Target, a TonB C-terminal domain-containing protein from Myroides: MKKKILLVSTVLALLTTADITAQVKKDNTPPNRDQTTKSYSKEATPVRSRISIEQLSRNLTKAFKEKFPTNAVDYDRSVIFDFMIEPDGTASYIEVVRSDFDKVMEVHLIQLIDKVTMNAWEPASLKGKKIPMQYTVKLYVMKGN

Starting design, a 63-residue minibinder: MTLEEVDKEFEEALEEAIKVLAEAENLYDNGAISERGIELWKKYYKREFKKGLKKYREREAAQ

A model of the two together, with the target as the first chain:
Amino acid sequence: MKKKILLVSTVLALLTTADITAQVKKDNTPPNRDQTTKSYSKEATPVRSRISIEQLSRNLTKAFKEKFPTNAVDYDRSVIFDFMIEPDGTASYIEVVRSDFDKVMEVHLIQLIDKVTMNAWEPASLKGKKIPMQYTVKLYVMKGN
Amino acid sequence: MTLEEVDKEFEEALEEAIKVLAEAENLYDNGAISERGIELWKKYYKREFKKGLKKYREREAAQ
């Protein structure tokens, strides 16, 4: 048991630090095939939202107004989030890629979106197994009451 | 959770990581994942490995 765990640790460390990084970085260039039409095969499925982007934006807007009731929203403000969608459908490593907000507010928006998107994600899969996958989405804090 | 159950979870996580890594070149070449996506995969699997070690140590100490 100790020997098996040590072997697994060693293999995983080598794969994550050496092989994947070396494989990806040896070109230092975009893939030779610039056609992205083959992004996914039947053996792999992408992250999907169970809730429309419009409904996610409405949910984010509601959470924003509840937390910041004195902040008027005088026009629709965009925010682009980047997530890791984990195999259980939760989100981690959430960042704002770009937004119509200042940096202080972006930190709050990350906290809000984590709460708002609970149960919203269908995780990616590979050969029938759910896997972690990066997902990027543009949402709005909508103008209104 | 028994040591055998911890060991099984660890093996399953390793098998998943190997399958994901085997697809990494194809996904990168097809544009389905970026360099950031690969770095997030590294963070994720490192985190899960640490969790597995923690569970093993806790179960071993409980014996």

The binder consisted of two helices joined by a short loop, and it was modelled across two regions of the target. One was the largely hydrophobic N-terminal helix, where binder Leu14 and Phe49 rested on target Val8 and Leu12. The other was a surface of strands and loops that combined nonpolar and aromatic side chains (Met84, Tyr93, Leu126, Ile131, Pro132 and Met133) with acidic ones (Asp82, Glu86 and Glu95). All structures and effects on binding described here came from computational prediction, and none was tested in a laboratory.

## Round 1: I18V

The I18V variant was built from the starting design and was predicted to be neither a stronger nor a weaker binder. Ile18, in binder helix 1, had no consistent contact with the target. Valine, shorter by one carbon, only grazed target Leu14, while the binder's own Leu14 gained contact with target Leu7. A conservative change at the margin of the interface evidently mattered little, and the starting design remained the current lead.

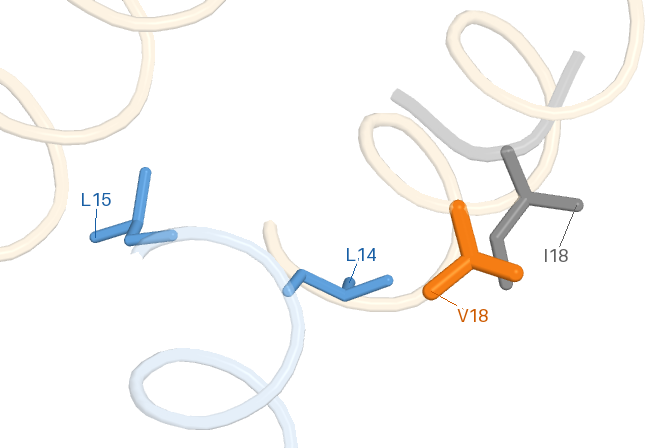
I18V near target Leu14 and Leu15, with the old side chain in gray, the new one in orange and target residues in blue. In every panel, a dashed line is a polar contact in that particular model; the text counts only contacts that most of the models share.

## Round 2: K43F

By prediction, K43F left the binder holding the target less tightly. Lys43, in helix 2, had lain against target Tyr93, as the long aliphatic stem of lysine often does with an aromatic ring. Phenylalanine can also pair with tyrosine, but this variant could not be placed reliably on the target. The flexibility or positive charge of lysine may have suited this partly acidic surface better, and Lys43 was retained.

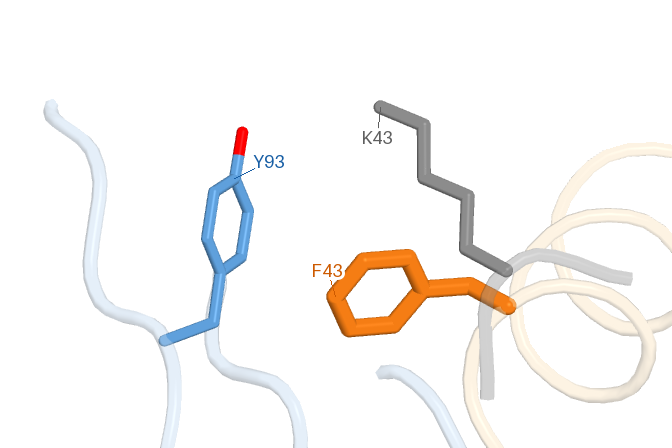
K43F beside target Tyr93.

## Round 3: E23Y

E23Y improved the predicted affinity for the target. Glu23, in helix 1, had touched only target Leu126, whereas Tyr23 nestled among Tyr40, Ala44, Leu126, Ile131 and Met133. An aromatic ring probably suited this mostly nonpolar patch better than a carboxylate, which is costly to remove from water.

The binder also shifted. Its Glu16 formed a salt bridge with target Lys129 and its Asn26 a hydrogen bond to target Thr37, while contacts from binder Tyr28 to target Val24, and from binder Gly37 and Leu40 to target Gln134, were lost. This variant became the current lead.

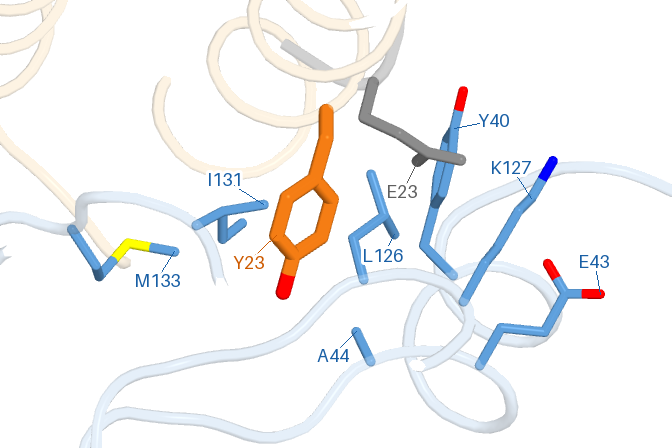
E23Y with target residues including Tyr40, Ala44, Leu126, Ile131 and Met133.

## Round 4: R47N

With R47N, the modelled association with the target deteriorated sharply. Arg47, in helix 2, had formed a salt bridge with Glu86 on a target strand. Asparagine is neutral and much shorter, and the variant had no dependable binding arrangement. Loss of the charge pair was the likely cause, and the mutation was dropped.

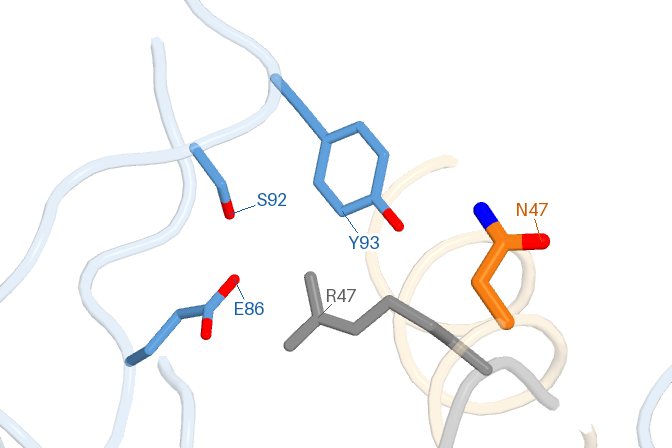
R47N laid onto the earlier design's pose, near target Glu86, Ser92 and Tyr93.

## Round 5: L14W

The L14W variant, built from the current lead, was computed to bind about equally well. Binder Leu14, in helix 1, lay against target Val11, and tryptophan reached both Val11 and Leu15. Elsewhere, binder Asn26 lost its hydrogen bond to target Thr37, and binder Arg36 and Tyr56 lost their packing against target Asp82 and Met1, respectively. These losses may have offset the broader hydrophobic contact. Leucine was kept.

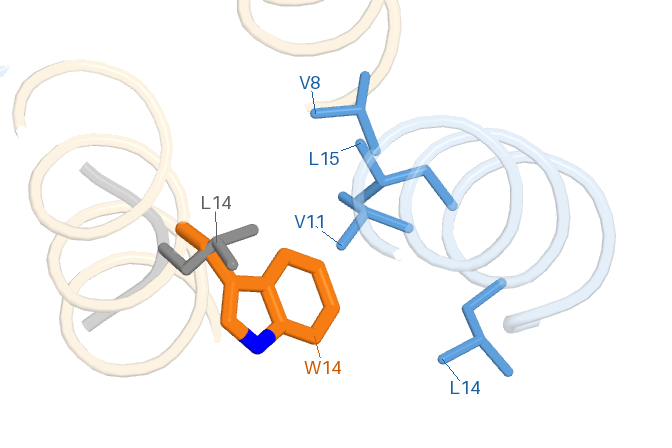
L14W facing target Val8, Val11, Leu14 and Leu15.

## Round 6: R47L

R47L was expected to leave the binder far less tightly bound. Leucine preserved some of the aliphatic character of Arg47 but could not replace its salt bridge to target Glu86, and no reliable complex emerged. A polar and a nonpolar replacement had now fared alike, which suggested a need for the charge and reach of arginine. The current lead was unchanged.

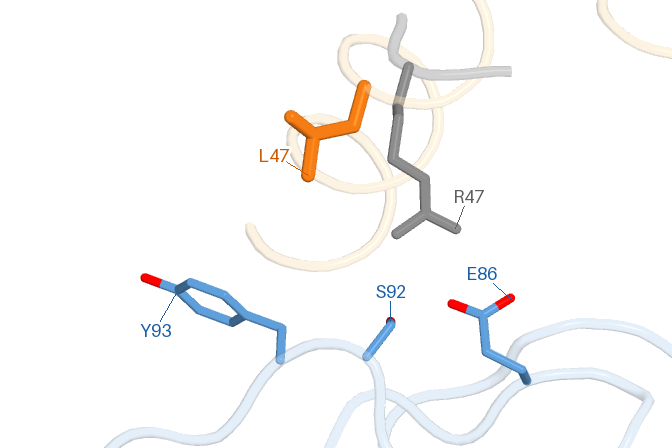
R47L near target Glu86, Ser92 and Tyr93.

## Round 7: E11D+R47Y

E11D+R47Y greatly weakened the predicted affinity. In the current lead, Glu11 in helix 1 paired with target Lys4, and Arg47 with target Glu86. The double variant's position on the target was too uncertain to assign new contacts. Aspartate conserved its site's charge whereas tyrosine did not, making R47Y the likelier cause, although this round alone could not separate them. Neither was carried forward.

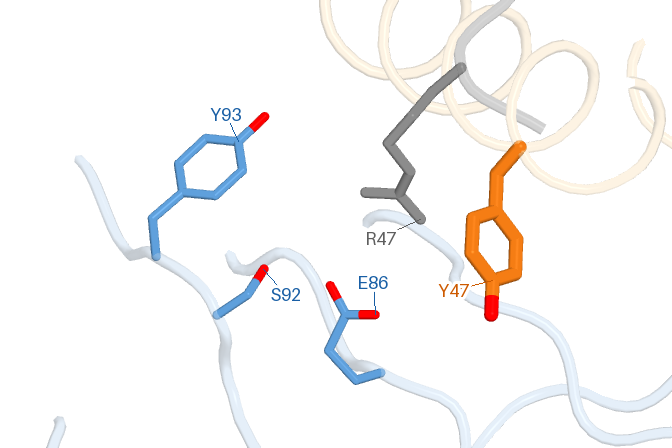
R47Y near target Glu86, Ser92 and Tyr93.

## Round 8: Y23L+E25F

With Y23L+E25F, both in helix 1, the computed association appeared to deteriorate. Leu23 still met target Ala44 and Leu126 but gave up the contacts that tyrosine had made with Tyr40, Ile131 and Met133. Glu25 had lacked a stable partner, while Phe25 lay against target Thr21, Val24 and Lys25.

The binder moved, bringing its Lys19 near the similarly charged target Lys127 and its Tyr28 onto target Lys25. Binder Asn26 parted from target Thr37 and Tyr40, and binder Lys42 from target Leu15. Poorer filling of the patch around position 23 was a plausible explanation, but neither mutation was tested alone. Both were discarded.

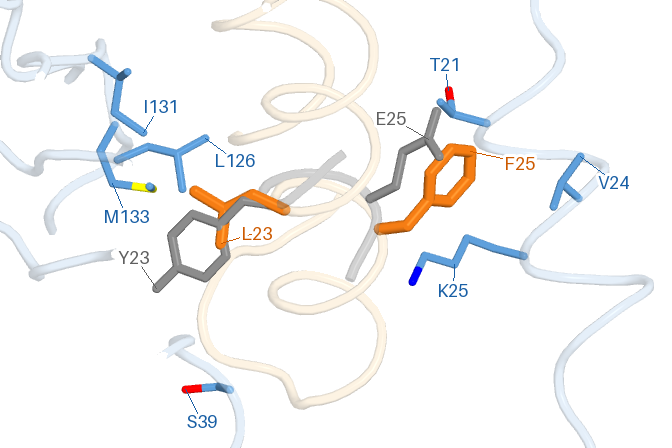
Y23L+E25F with target residues including Thr21, Val24, Lys25, Leu126, Ile131 and Met133.

## Round 9: S34L

The S34L variant was made from the current lead and was predicted to be much the weaker binder. Ser34, in the loop between the helices, had made hydrogen bonds to target Gln134, including a backbone interaction. With leucine, no trustworthy placement was found. Its bulkier side chain has no hydroxyl and may also have kept the loop from approaching the target strand. Ser34 was retained.

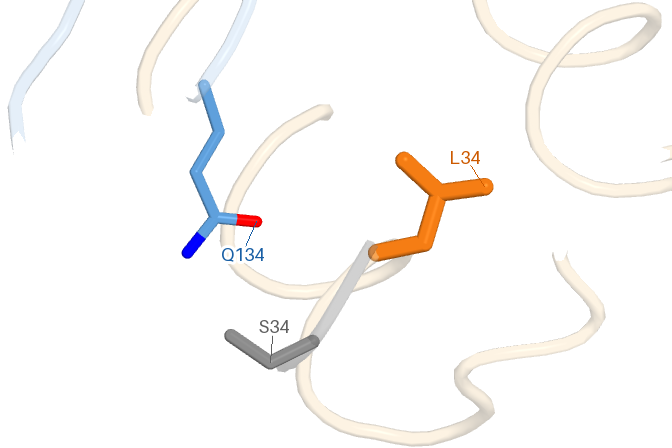
S34L laid onto the earlier design's pose, beside target Gln134.

## Round 10: E11D

In the model, E11D left the binder holding the target about as tightly. Asp11 maintained the salt bridge that Glu11 had made with target Lys4, despite being one methylene shorter. This tolerance pointed to R47Y as the source of the large loss in round 7. The current lead kept Glu11.

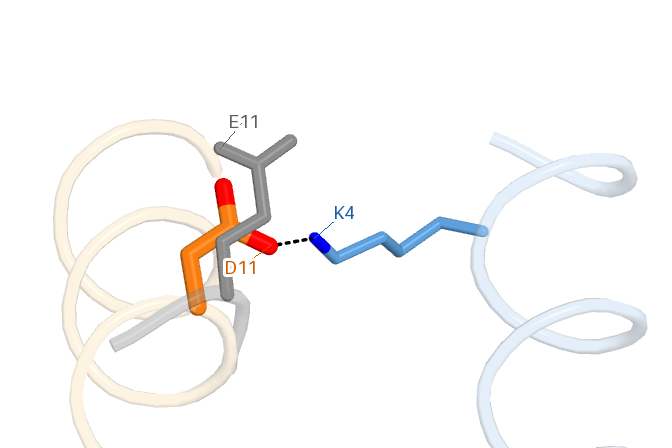
E11D beside target Lys4.

## Round 11: L21V+Y56I

L21V+Y56I left the predicted affinity essentially as it was. In helix 1, Leu21 had only brushed target Leu15, and Val21 settled against it. In helix 2, Tyr56 had contacted target Met1 and Ile5, whereas Ile56 found no lasting partner. Binder Phe49 gained contact with target Val8, and the salt bridge from binder Glu16 to target Lys129 disappeared. Gains and losses may have balanced, and neither mutation was adopted.

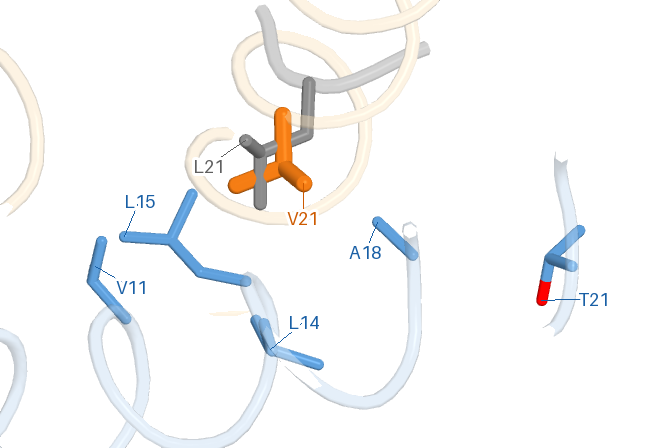
L21V near target Val11, Leu14, Leu15, Ala18 and Thr21.

## Round 12: W41I

With W41I, the modelled association improved greatly. In the current lead, Trp41 in helix 2 had made only glancing contact with target Met84 and Pro132. The smaller isoleucine fitted against Met84, Pro132 and Met133, suggesting that a compact, branched side chain matched this hydrophobic surface better than a broad, rigid indole.

Binder Ile33 also gained contact with target Met133. Binder Arg36 lost its packing and salt bridge with target Asp82, and exchanged its hydrogen bond to the backbone of target Tyr93 for another to the same residue. The improvement came even though binder Lys19 approached the like charge of target Lys127. The current lead now carried E23Y+W41I.

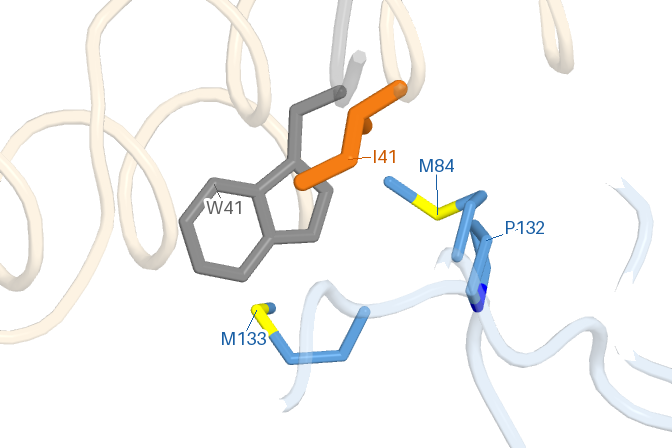
W41I with target Met84, Pro132 and Met133.

## Round 13: G52I+R59L

The G52I+R59L variant was built from the current lead and was computed to be the stronger binder. Neither Gly52 nor Arg59, both late in helix 2, had engaged the target consistently. Ile52 lightly touched target Val8, and Leu59 rested on target Met1. The binder shifted so that its Leu3 also met Met1 and its Phe10 met target Leu7 and Val11, while its Arg36 lost the recently formed hydrogen bond to target Tyr93.

Added nonpolar surface probably suited the target's hydrophobic N-terminal segment, and replacing glycine may have steadied the binder helix. The separate contributions were not resolved, and both mutations joined the current lead.

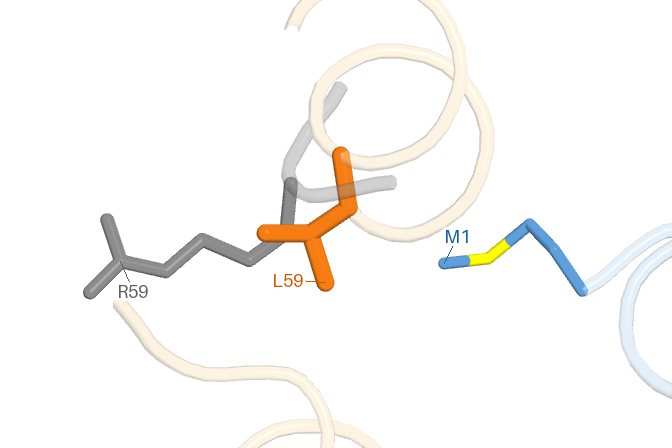
R59L beside target Met1, with the old binder laid onto the new pose.

## Round 14: L3K+E35I

L3K+E35I was expected to leave the binder about as tightly bound as before. Lys3, near the start of helix 1, preserved the contact of Leu3 with target Met1, presumably through its aliphatic stem. At the start of helix 2, Glu35 had skimmed target Lys25, and Ile35 merely skimmed Asp27. Both positions appeared peripheral enough to tolerate a change in charge, and the pair was not kept.

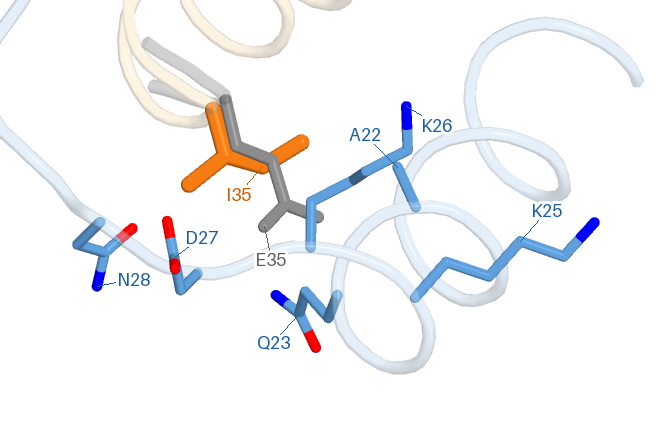
E35I near the target segment from Ala22 to Asn28.

## Round 15: L40R

L40R left the computed affinity about the same. Arg40, in helix 2, lay against target Met84 and Tyr93 as leucine had, and added a salt bridge to target Glu95. However, binder Arg36 lost its salt bridge to target Asp82 and its hydrogen bond to the Tyr93 backbone, both of which were present again in the current lead. Arginines one helical turn apart may have competed for the same acidic patch. Leu40 was retained.

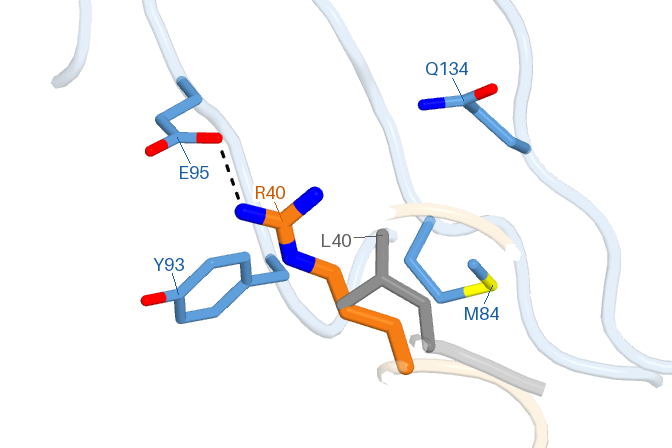
L40R with target Met84, Tyr93, Glu95 and Gln134.

## Round 16: K46W

With K46W, the predicted association seemed to hold. Lys46, in helix 2, already lay across target Leu12 and Leu15. Tryptophan kept those contacts and extended to Thr16. The lysine stem may have supplied most of the useful packing, leaving little for a larger ring to add. The current lead stayed as it was.

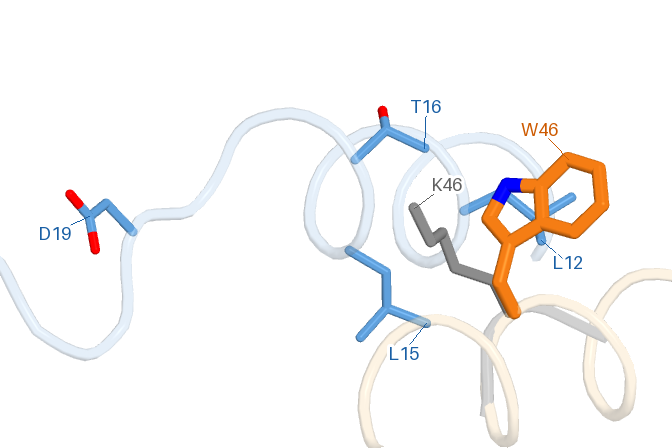
K46W near target Leu12, Leu15, Thr16 and Asp19.

## Round 17: L27I

The L27I variant, derived from the current lead, was modelled as the weaker binder. Both side chains contacted target Met133 from helix 1, but with isoleucine, binder Ile33 lost its own contact with that methionine. Binder Arg36 gained packing against target Tyr93 while losing its hydrogen bond to that residue's backbone and its salt bridge to target Asp82. Branching closer to the backbone may have disturbed the seating of the nearby loop. Leu27 was kept.

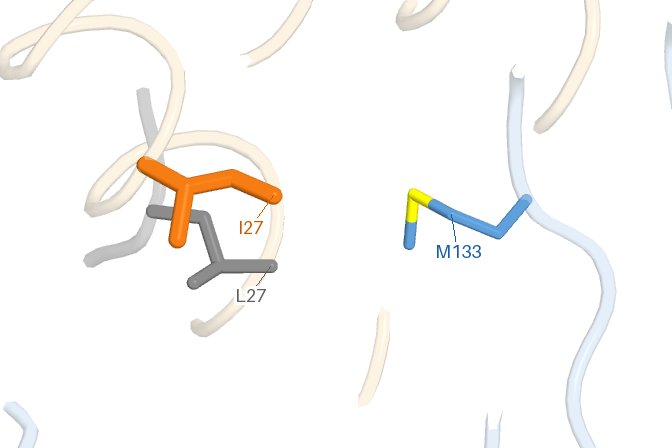
L27I beside target Met133.

## Round 18: I41M

By prediction, I41M left the binder holding the target less tightly. In the current lead, Ile41 sat against target Pro132 and Met133. Met41 contacted Met84 and Met133 instead, and binder Ile33 again parted from target Met133. Since both tryptophan and methionine ranked below isoleucine, hydrophobicity alone seemed insufficient here, and a compact, branched shape probably mattered. Ile41 was retained.

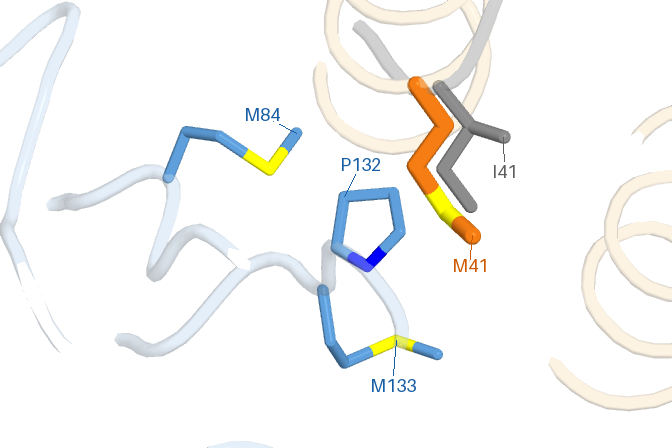
I41M with target Met84, Pro132 and Met133.

## Final design and target preferences

The best design overall carried E23Y+W41I+G52I+R59L. It was predicted to bind far better than the starting design, and its interface was modelled with confidence.

Final sequence: MTLEEVDKEFEEALEEAIKVLAYAENLYDNGAISERGIELIKKYYKREFKKILKKYRELEAAQ

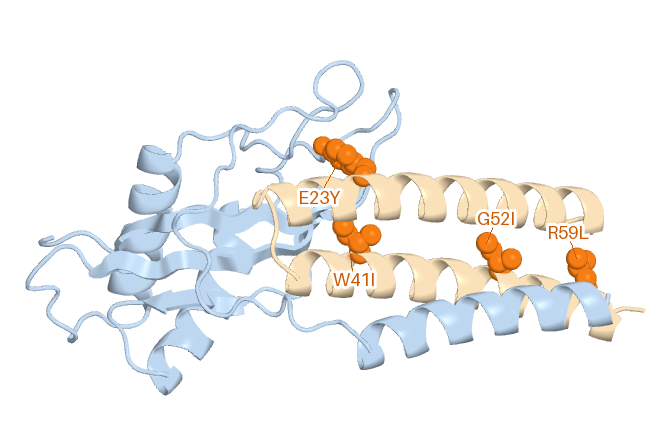
The whole final complex, with the target in pale blue, the binder in pale orange and the side chains that differ from the start as orange spheres.

The predictions favored a binder that covered both target regions. Around target Ile131, Pro132 and Met133, they preferred an aromatic tyrosine at binder position 23, leucine at 27 and a compact isoleucine at 41, with Ile33 alongside. Along the target's N-terminal segment, they favored the nonpolar pair Ile52 and Leu59, on a face that also included binder Phe10, Leu14, Phe49 and Leu53. The polar positions that appeared to matter most were Arg47, a long cation opposite target Glu86, and Ser34, a small hydrogen-bonding residue beside target Gln134. Lysine was preferred to phenylalanine at 43, against target Tyr93.

The predictions argued most strongly against neutral replacements for Arg47 and a bulky nonpolar residue at 34. They also disfavored tryptophan or methionine at 41 and isoleucine at 27. Larger side chains at 14, 40 and 46 added contacts without improving predicted binding, so the favored design matched the shape of the target's hydrophobic surfaces while keeping its polar anchors intact.